# Editing an antibody Fv against a desulfoferrodoxin domain protein

Our target was a desulfoferrodoxin ferrous iron-binding domain-containing protein from Bacteroidota.

Target sequence: MKKIILPFIFLTLFALASKADPAKKVNLIYKSDTLSIEIVHPVKNANDHYIDLIIVLIDDKEFKTYKPKKQTNINAELMKIVIPKLKKGSEIVVKTRCNQFGNKNGSLDVQ

Starting heavy (HC) and light (LC) chains, each numbered sequentially: VH: EVQLLESGGGLVQPGGSLRLSCAASGFTVSKYFMSWVRQAPGKGLEWVSAISAGGGSTYYADSVKGRFTISRDNSKNTLYLQMNSLRAEDTAVYYCAKHGNGEYYWGQGTLVTVSS VL: DIQMTQSPSSLSASVGDRVTITCRASQSDDSFINWYQQKPGKAPKLLIYADFLRHSGVPSRFSGSGSGTDFTLTISSLQPEDFATYYCQQESDTPISTFGQGTKVEIK

Structure prediction before any mutation:
Amino acid sequence: MKKIILPFIFLTLFALASKADPAKKVNLIYKSDTLSIEIVHPVKNANDHYIDLIIVLIDDKEFKTYKPKKQTNINAELMKIVIPKLKKGSEIVVKTRCNQFGNKNGSLDVQ
Amino acid sequence: EVQLLESGGGLVQPGGSLRLSCAASGFTVSKYFMSWVRQAPGKGLEWVSAISAGGGSTYYADSVKGRFTISRDNSKNTLYLQMNSLRAEDTAVYYCAKHGNGEYYWGQGTLVTVSS
Amino acid sequence: DIQMTQSPSSLSASVGDRVTITCRASQSDDSFINWYQQKPGKAPKLLIYADFLRHSGVPSRFSGSGSGTDFTLTISSLQPEDFATYYCQQESDTPISTFGQGTKVEIK
């Protein structure tokens, strides 16, 4: 009889050493005078773990600051902001922070 | 109201050990990154250690790595710093700190003196 | 090894003066810069977070500015209670953070 040694799939505990849990990516689209912001931030509970600070900068000047108290859903924070008539070459920067720790920014040059 | 109360400081000889405690109230410790920051007499602030929300990750300054251990007890809502193999240069006021949402709170600190 | 270079290390100023303190951060685009005030025998007090946002209760004479690696704390009109030591701090995508060495603001 052959002994077959099968690889065991071990359940890896979430407690593996890793860096802070910031957003994974900040995706920005500006179209039809509207800035769409997707902050990719997978969480288990959107009421307890969320993006707690969102700063929108236009050409290095504060446009608006948001302080959410929960996340849109378990995968991301989602926002749409009307910003009329941005000129080509304007830079939009969105700075974000997780309530548990960690920063992630995105940027977009208006075409 | 957020409050952080450090304790466990004192006088200890080089090579000795101490455990610092930070009792927290007004928030749940396990939901936030928590850190230890120290200040030697007459010197600036030095980050020492941090622990992630959920406790999955711990981080240390090179000056303390291998000697200090950050931990927490969720049932007591308390953060700890175990300090082993203490050296004279570890003499400082030790603060615990809560991060998050524009609300950065520091305790009043506890003094650790390492002297023969 | 992350470095924050803060300048000047000390300055003397009179009440009513405009005071400017600078920090150069060693790390990149995901940084937030915080500014703290510390008086002798007290814990640090947060003034500015996320580069330019004033913490609750902080007077409007305090402002933060900067981008990239160069950041500034400005006190537009120094008051008697503002004589203290000021620290910048870098936060990033990791919990490893670094403080500047401090700037002592003294009465002239």

Every structure and effect we will discuss was computed, not measured.

## 1. HC G102V and LC A50L

We began by enlarging two small residues. HC G102 had grazed target R97, and LC A50 had grazed target L53 and I55.

The pair seemed to leave predicted affinity far lower. No reliable binding arrangement emerged, perhaps because one site or both lacked room for a branched side chain.

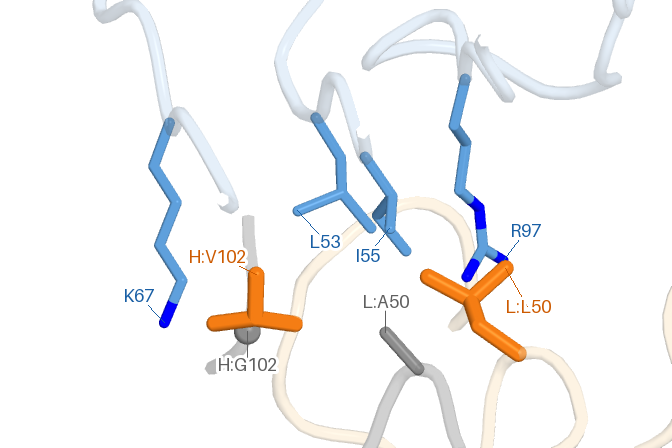
LC A50L and HC G102V near target L53, I55, K67 and R97, with old side chains gray, new ones orange and target residues blue. The close-ups each come from a single predicted structure, whose polar contacts are dashed; only those that persist from model to model count as bonds in the text.

## 2. HC K31R and HC G100T

HC K31 had lightly touched target D48, while HC G100 had brushed target D52 and R97.

With both edits applied, modelled binding stayed about flat. The arginine kept the charge and the faint contact, and the threonine grazed only R97. HC Y104 lost its hydrogen bond to R97, while LC F32 gained packing against target T96, possibly an even trade.

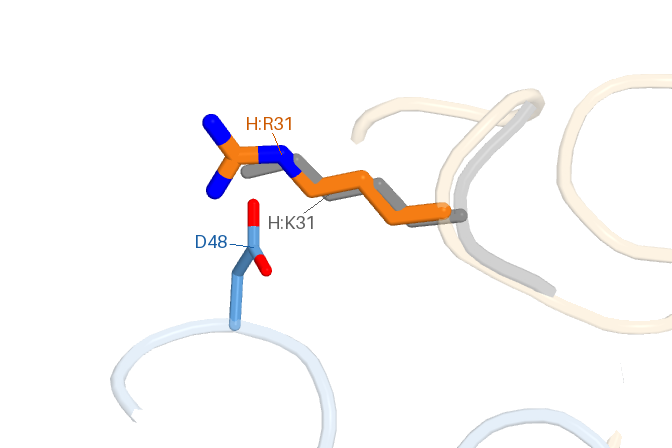
HC K31R beside target D48.

## 3. HC Y59F, LC L53P and LC D93F

HC Y59 had skimmed target S18, K19 and A20. LC L53 had packed against target I55, and LC D93 had grazed target A20, P22 and N103.

Predicted binding was far worse than the baseline's, and the complex could not be placed with confidence. Proline may have distorted CDR-L2, but we could not separate that from the other edits.

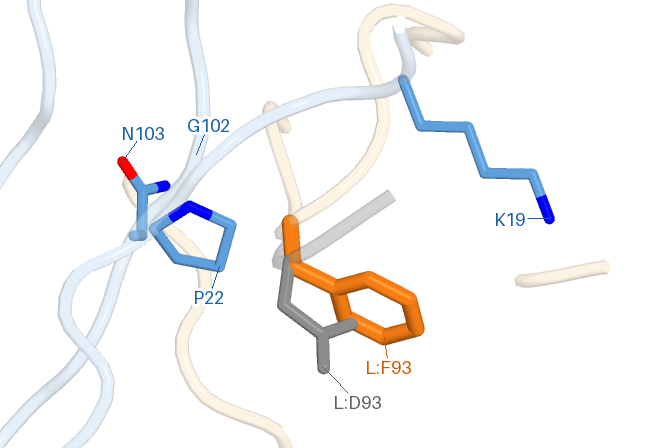
LC D93F near target K19, P22, G102 and N103.

## 4. HC S57D and LC T94G

Both sites were peripheral, with HC S57 just reaching target A17, and LC T94 target A20 and F101.

These edits weakened computed binding. The aspartate packed against target K19 without forming a salt bridge, and the glycine still grazed F101. Glycine may have loosened CDR-L3, though the contacts offered no clear explanation.

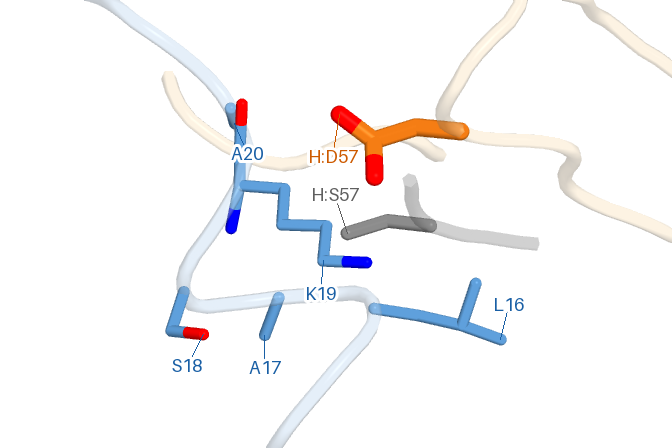
HC S57D alongside target L16 through A20.

## 5. HC K31R and LC F32Y

The arginine edit near target D48 returned, now with a hydroxyl added to LC F32, whose ring had rested on target K95, R97 and N103.

The prediction was that this mutant bound far less tightly, with no dependable pose. Since HC K31R had been tolerated in mutant 2, suspicion fell on the tyrosine, whose hydroxyl may not have fitted this snug site.

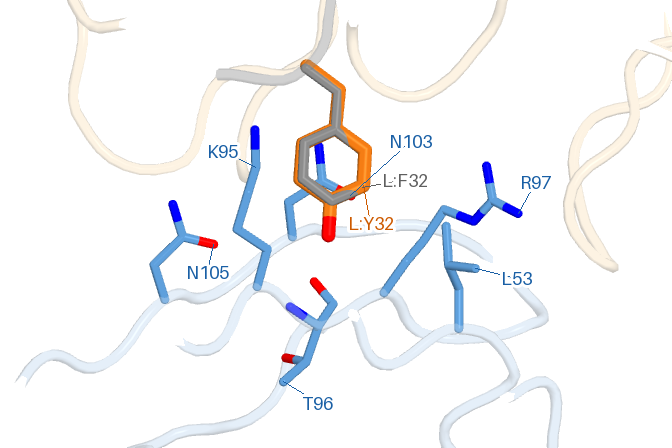
LC F32Y among target L53, K95, T96, R97, N103 and N105.

## 6. LC D51N

Here the edit removed a charge: LC D51 had formed a salt bridge with target K95.

The mutation spared predicted affinity. Asparagine only grazed K95, and LC D30 lost its bridge to target K104. But new bridges joined HC E103 to target K67 and LC E91 to target R97, which may have compensated. We kept the baseline.

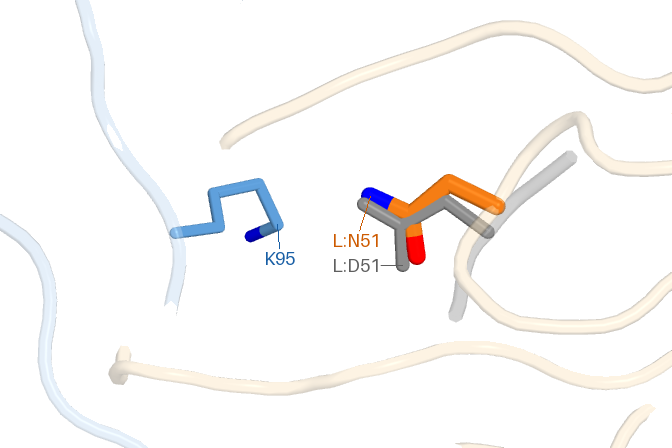
LC D51N beside target K95.

## 7. LC S31I

This small polar residue in CDR-L1 had made only glancing contact with target K95 and N103.

Isoleucine appeared to leave modelled affinity higher, and the mutant became the baseline. LC I31 formed a hydrogen bond to K95 through its backbone, while LC D30 lost one to N103. The branched side chain may therefore have helped indirectly, by shaping the loop.

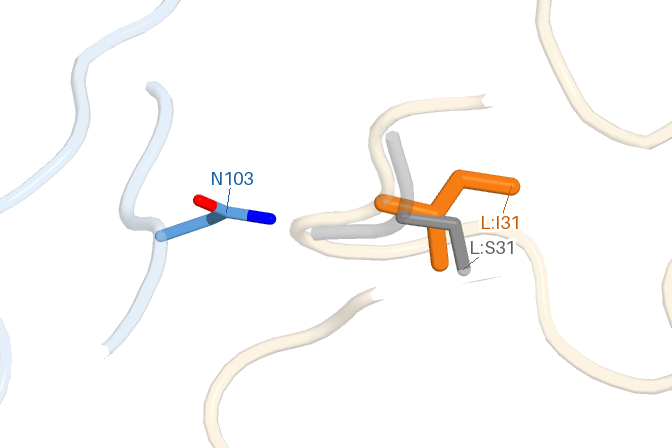
LC S31I near target N103.

## 8. HC F33Y, HC G100A and LC T94S

HC F33 had packed against target A20, Q100 and F101. HC G100 had brushed target D52 and N99, and LC T94 had grazed F101.

With these applied, expected binding went up, and all three were carried forward. The tyrosine kept Q100 and F101 and added packing and a hydrogen bond to target D21. The alanine had no stable contact, and the serine still grazed F101. The new bond was a plausible contributor, but no edit was isolated.

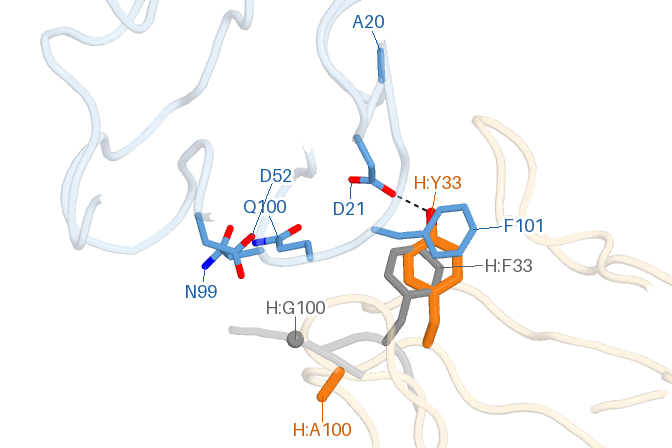
HC F33Y and HC G100A near target A20, D21, D52 and N99 through F101.

## 9. HC H99Y and LC D93Y

HC H99 had leaned on target F101, while LC D93 had skimmed target P22 and F101 through K104.

Computed binding was on par with the baseline, which stayed. HC Y99 packed against both target Q100 and F101, but LC Y93 made only faint contacts. The extra aromatic surface apparently brought no net benefit.

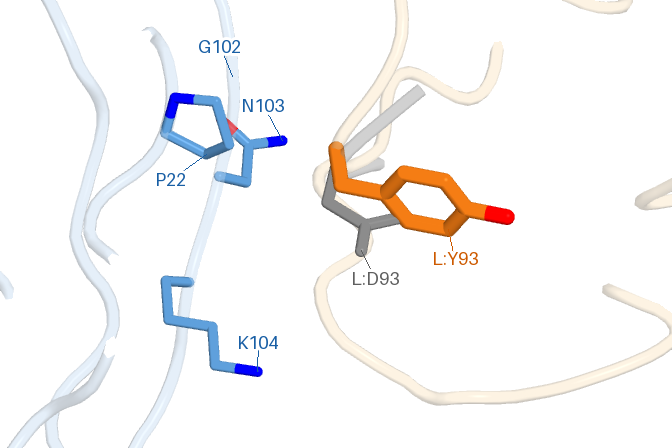
LC D93Y near target P22, G102, N103 and K104.

## 10. HC H99Y and LC P95A

The same heavy-chain edit now had a different partner. Both HC H99 and LC P95 had packed against target F101.

This combination strengthened predicted binding and became the baseline. HC Y99 again covered target Q100 and F101. LC A95 packed against target A20 and formed a backbone-to-backbone hydrogen bond with target S18, while HC Y59 engaged target S18 and K19. Replacing proline frees a backbone NH and relaxes a loop, which may have let CDR-L3 meet this stretch, though alanine was never tested alone.

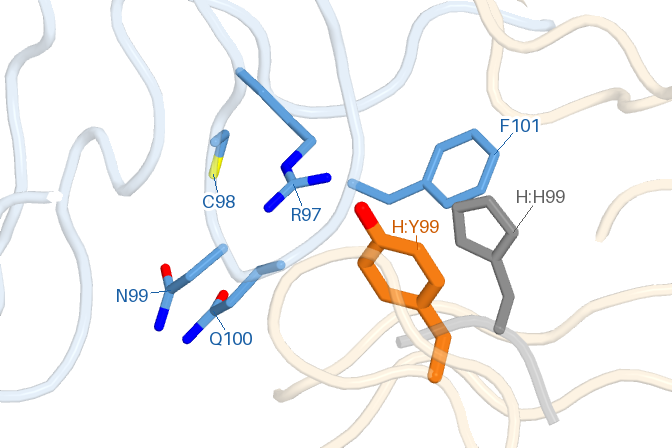
HC H99Y beside target R97 through F101.

## 11. HC Y33L and LC Y49F

HC Y33 had by now settled on target F101. Framework residue LC Y49 had packed against target L53 and hydrogen-bonded to target K67.

The model suggested that this mutant bound less tightly. Leucine still reached F101, but phenylalanine lost the K67 bond and only grazed L53. LC D93 also lost its bonds to target K19 and A20. Either the missing LC hydroxyl or the missing HC ring could have been responsible.

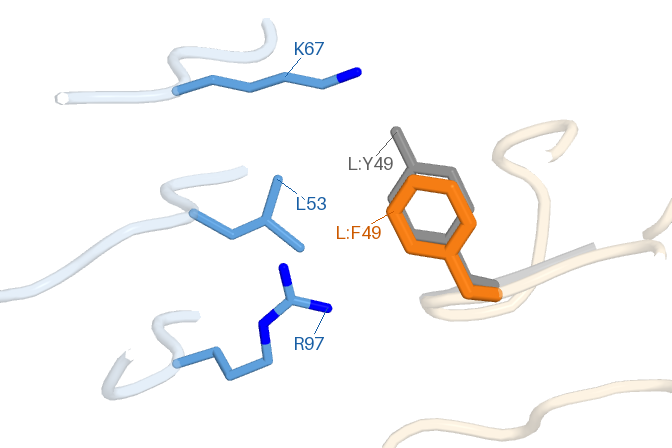
LC Y49F near target L53, K67 and R97.

## 12. HC Y104F

Next came a hydroxyl removal at HC Y104, which had only brushed target F101 in this baseline.

The mutation left predicted affinity essentially intact and was not retained. Phenylalanine packed more closely against F101, so neither that contact nor the hydroxyl seemed to matter much.

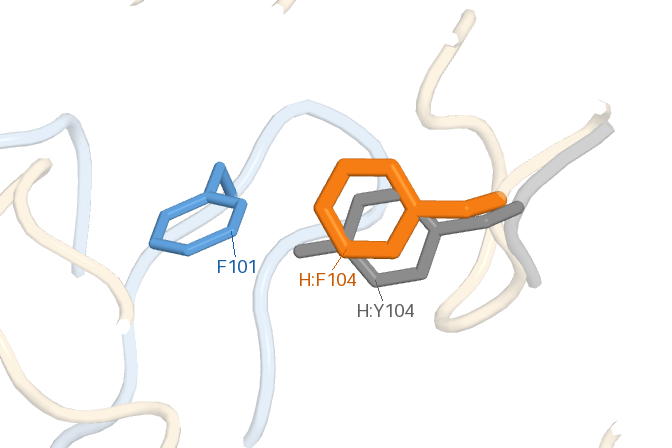
HC Y104F beside target F101.

## 13. LC S94F and LC A95P

Both residues had hydrogen-bonded to the backbone of target S18, and LC A95 had also packed against target A20.

Together the edits seemed to leave modelled affinity far lower, without a trustworthy pose. Neither new side chain could preserve the S18 bonding in an obvious way. Yet earlier baselines had accommodated this proline, so the trouble may have been its pairing with a bulky neighbor.

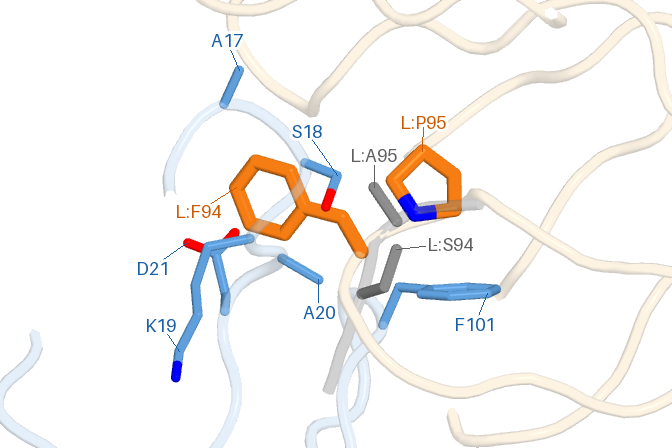
LC S94F and LC A95P, overlaid on the baseline's pose, near target A17 through D21 and F101.

## 14. LC D93S and LC S94F

LC D93 had formed a salt bridge with target K19, bonded backbone to backbone with target A20 and packed against target P22. LC S94 had bonded to target S18.

With this pair in place, predicted binding stayed flat, and the baseline stood. Serine kept the A20 and P22 contacts, while phenylalanine packed against K19, perhaps offsetting the lost polar bonds. The ring could thus be tolerated in a loop retaining LC A95.

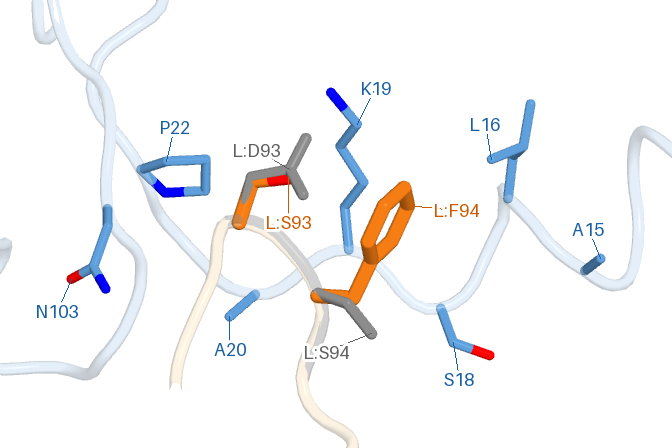
LC D93S and LC S94F near target S18, K19, A20, P22 and N103.

## 15. LC I31V and LC D51Q

Both residues had held target K95, LC I31 through a backbone hydrogen bond and LC D51 through a salt bridge.

Expected binding was worse than the baseline's. Valine kept the backbone bond, glutamine only grazed K95, and LC F32 slipped off target I55. Because LC D51N had been tolerated, charge loss alone was an incomplete explanation; glutamine's length or the smaller valine may have mattered.

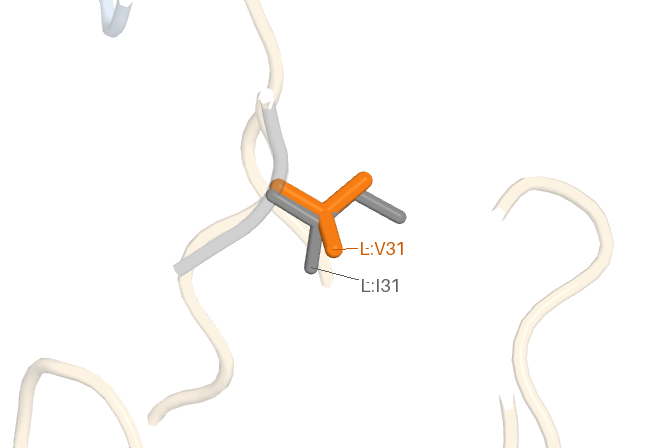
Close-up of LC I31V, with no target residue near enough to be drawn.

## 16. LC D30Q

LC D30 had packed against target K104, formed a salt bridge with it and hydrogen-bonded to the backbone of target N105.

This edit weakened computed binding. Glutamine preserved the packing and hydrogen bond but lost the bridge, and LC F32 again left target I55. A short acidic side chain probably suited this spot, although mutant 6 had lost the same bridge harmlessly while gaining others.

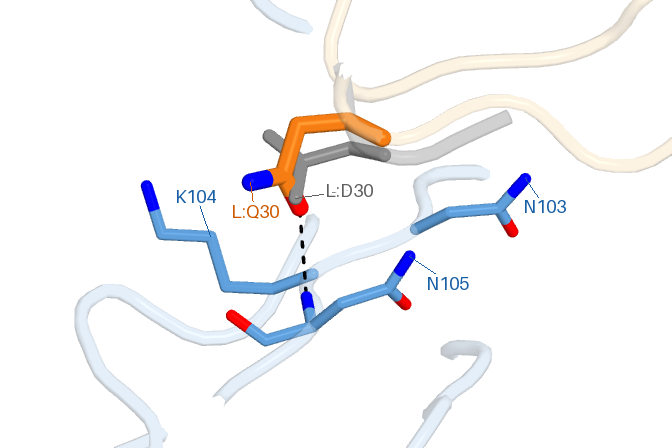
LC D30Q beside target N103, K104 and N105.

## 17. HC Y104N and LC S97V

Each of the old residues had only a slight touch on target F101.

The prediction was that this mutant bound more tightly, and it became the baseline. Valine packed against F101, while asparagine made no lasting contact. HC N101 shifted its bonding to the backbone of target D52 and gained packing against target L53 and R97. Better nonpolar cover of F101 may have helped, as may a resettled CDR-H3.

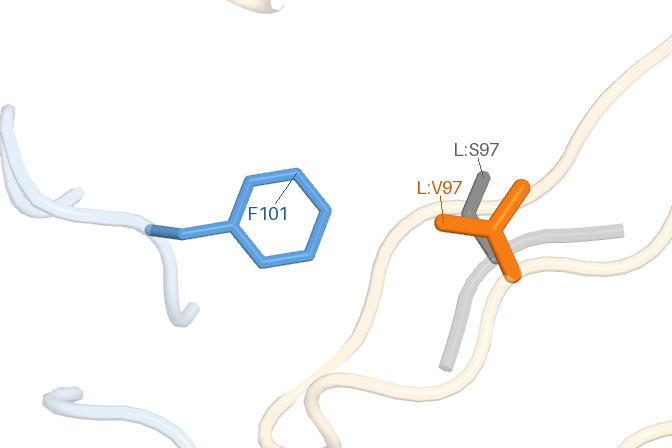
LC S97V beside target F101.

## 18. HC Y33G and HC Y59P

HC Y33 had rested on target F101. HC Y59 had packed against target S18 and hydrogen-bonded to the backbone of target K19.

The edits severely compromised predicted affinity. Glycine had no steady contact, and proline met F101 instead of S18 and K19. HC A50 and HC S52 also reached F101, but these small residues apparently could not replace two aromatic rings.

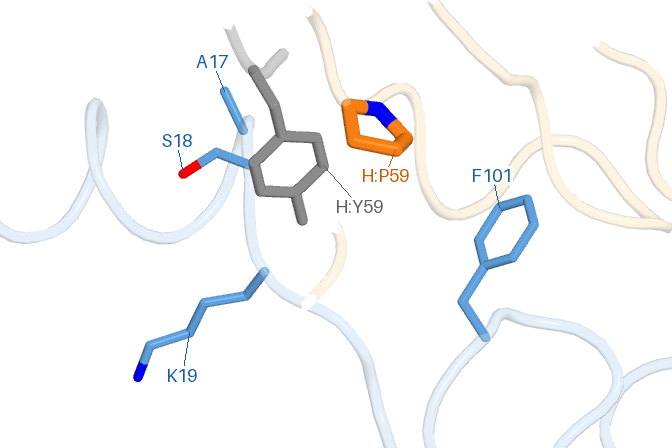
HC Y59P near target A17, S18, K19 and F101.

## What the predictions favored

Mutant 17 was the best overall, with a confidently modelled interface and far better predicted binding than the start. It carried HC F33Y, H99Y, G100A and Y104N, plus LC S31I, T94S, P95A and S97V.

Final sequences: VH: EVQLLESGGGLVQPGGSLRLSCAASGFTVSKYYMSWVRQAPGKGLEWVSAISAGGGSTYYADSVKGRFTISRDNSKNTLYLQMNSLRAEDTAVYYCAKYANGENYWGQGTLVTVSS VL: DIQMTQSPSSLSASVGDRVTITCRASQSDDIFINWYQQKPGKAPKLLIYADFLRHSGVPSRFSGSGSGTDFTLTISSLQPEDFATYYCQQESDSAIVTFGQGTKVEIK

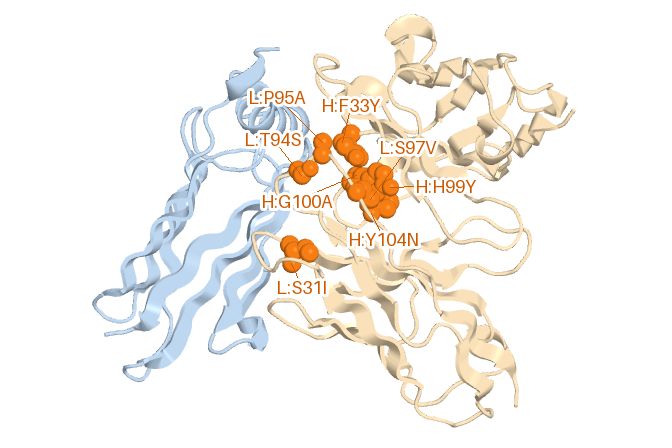
The final complex, with the target pale blue, the binder pale orange and side chains differing from the start as orange spheres.

The predictions favored surrounding target F101 with aromatic and nonpolar side chains: HC Y33, HC Y99 and LC V97. LC F32 and LC F52 covered the strand surface around target I55, while HC N101 met target D52, L53 and R97. Target S18 through A20 suited hydrogen bonds from HC Y59 and from a CDR-L3 with alanine at LC 95.

Among the acids facing the target's basic residues, LC D30 opposite K104 had the clearest support. LC E91 paired with target R97, while LC D51 and LC D93 were replaceable in some settings. Isoleucine was preferred over serine at LC 31.

Most cautions came from combined edits. The predictions favored keeping the LC Y49 hydroxyl and the rings at HC 33 and 59. They disfavored added bulk at HC 102, LC 50 and LC 32, and proline at LC 53, at HC 59, or at LC 95 beside a bulky neighbor.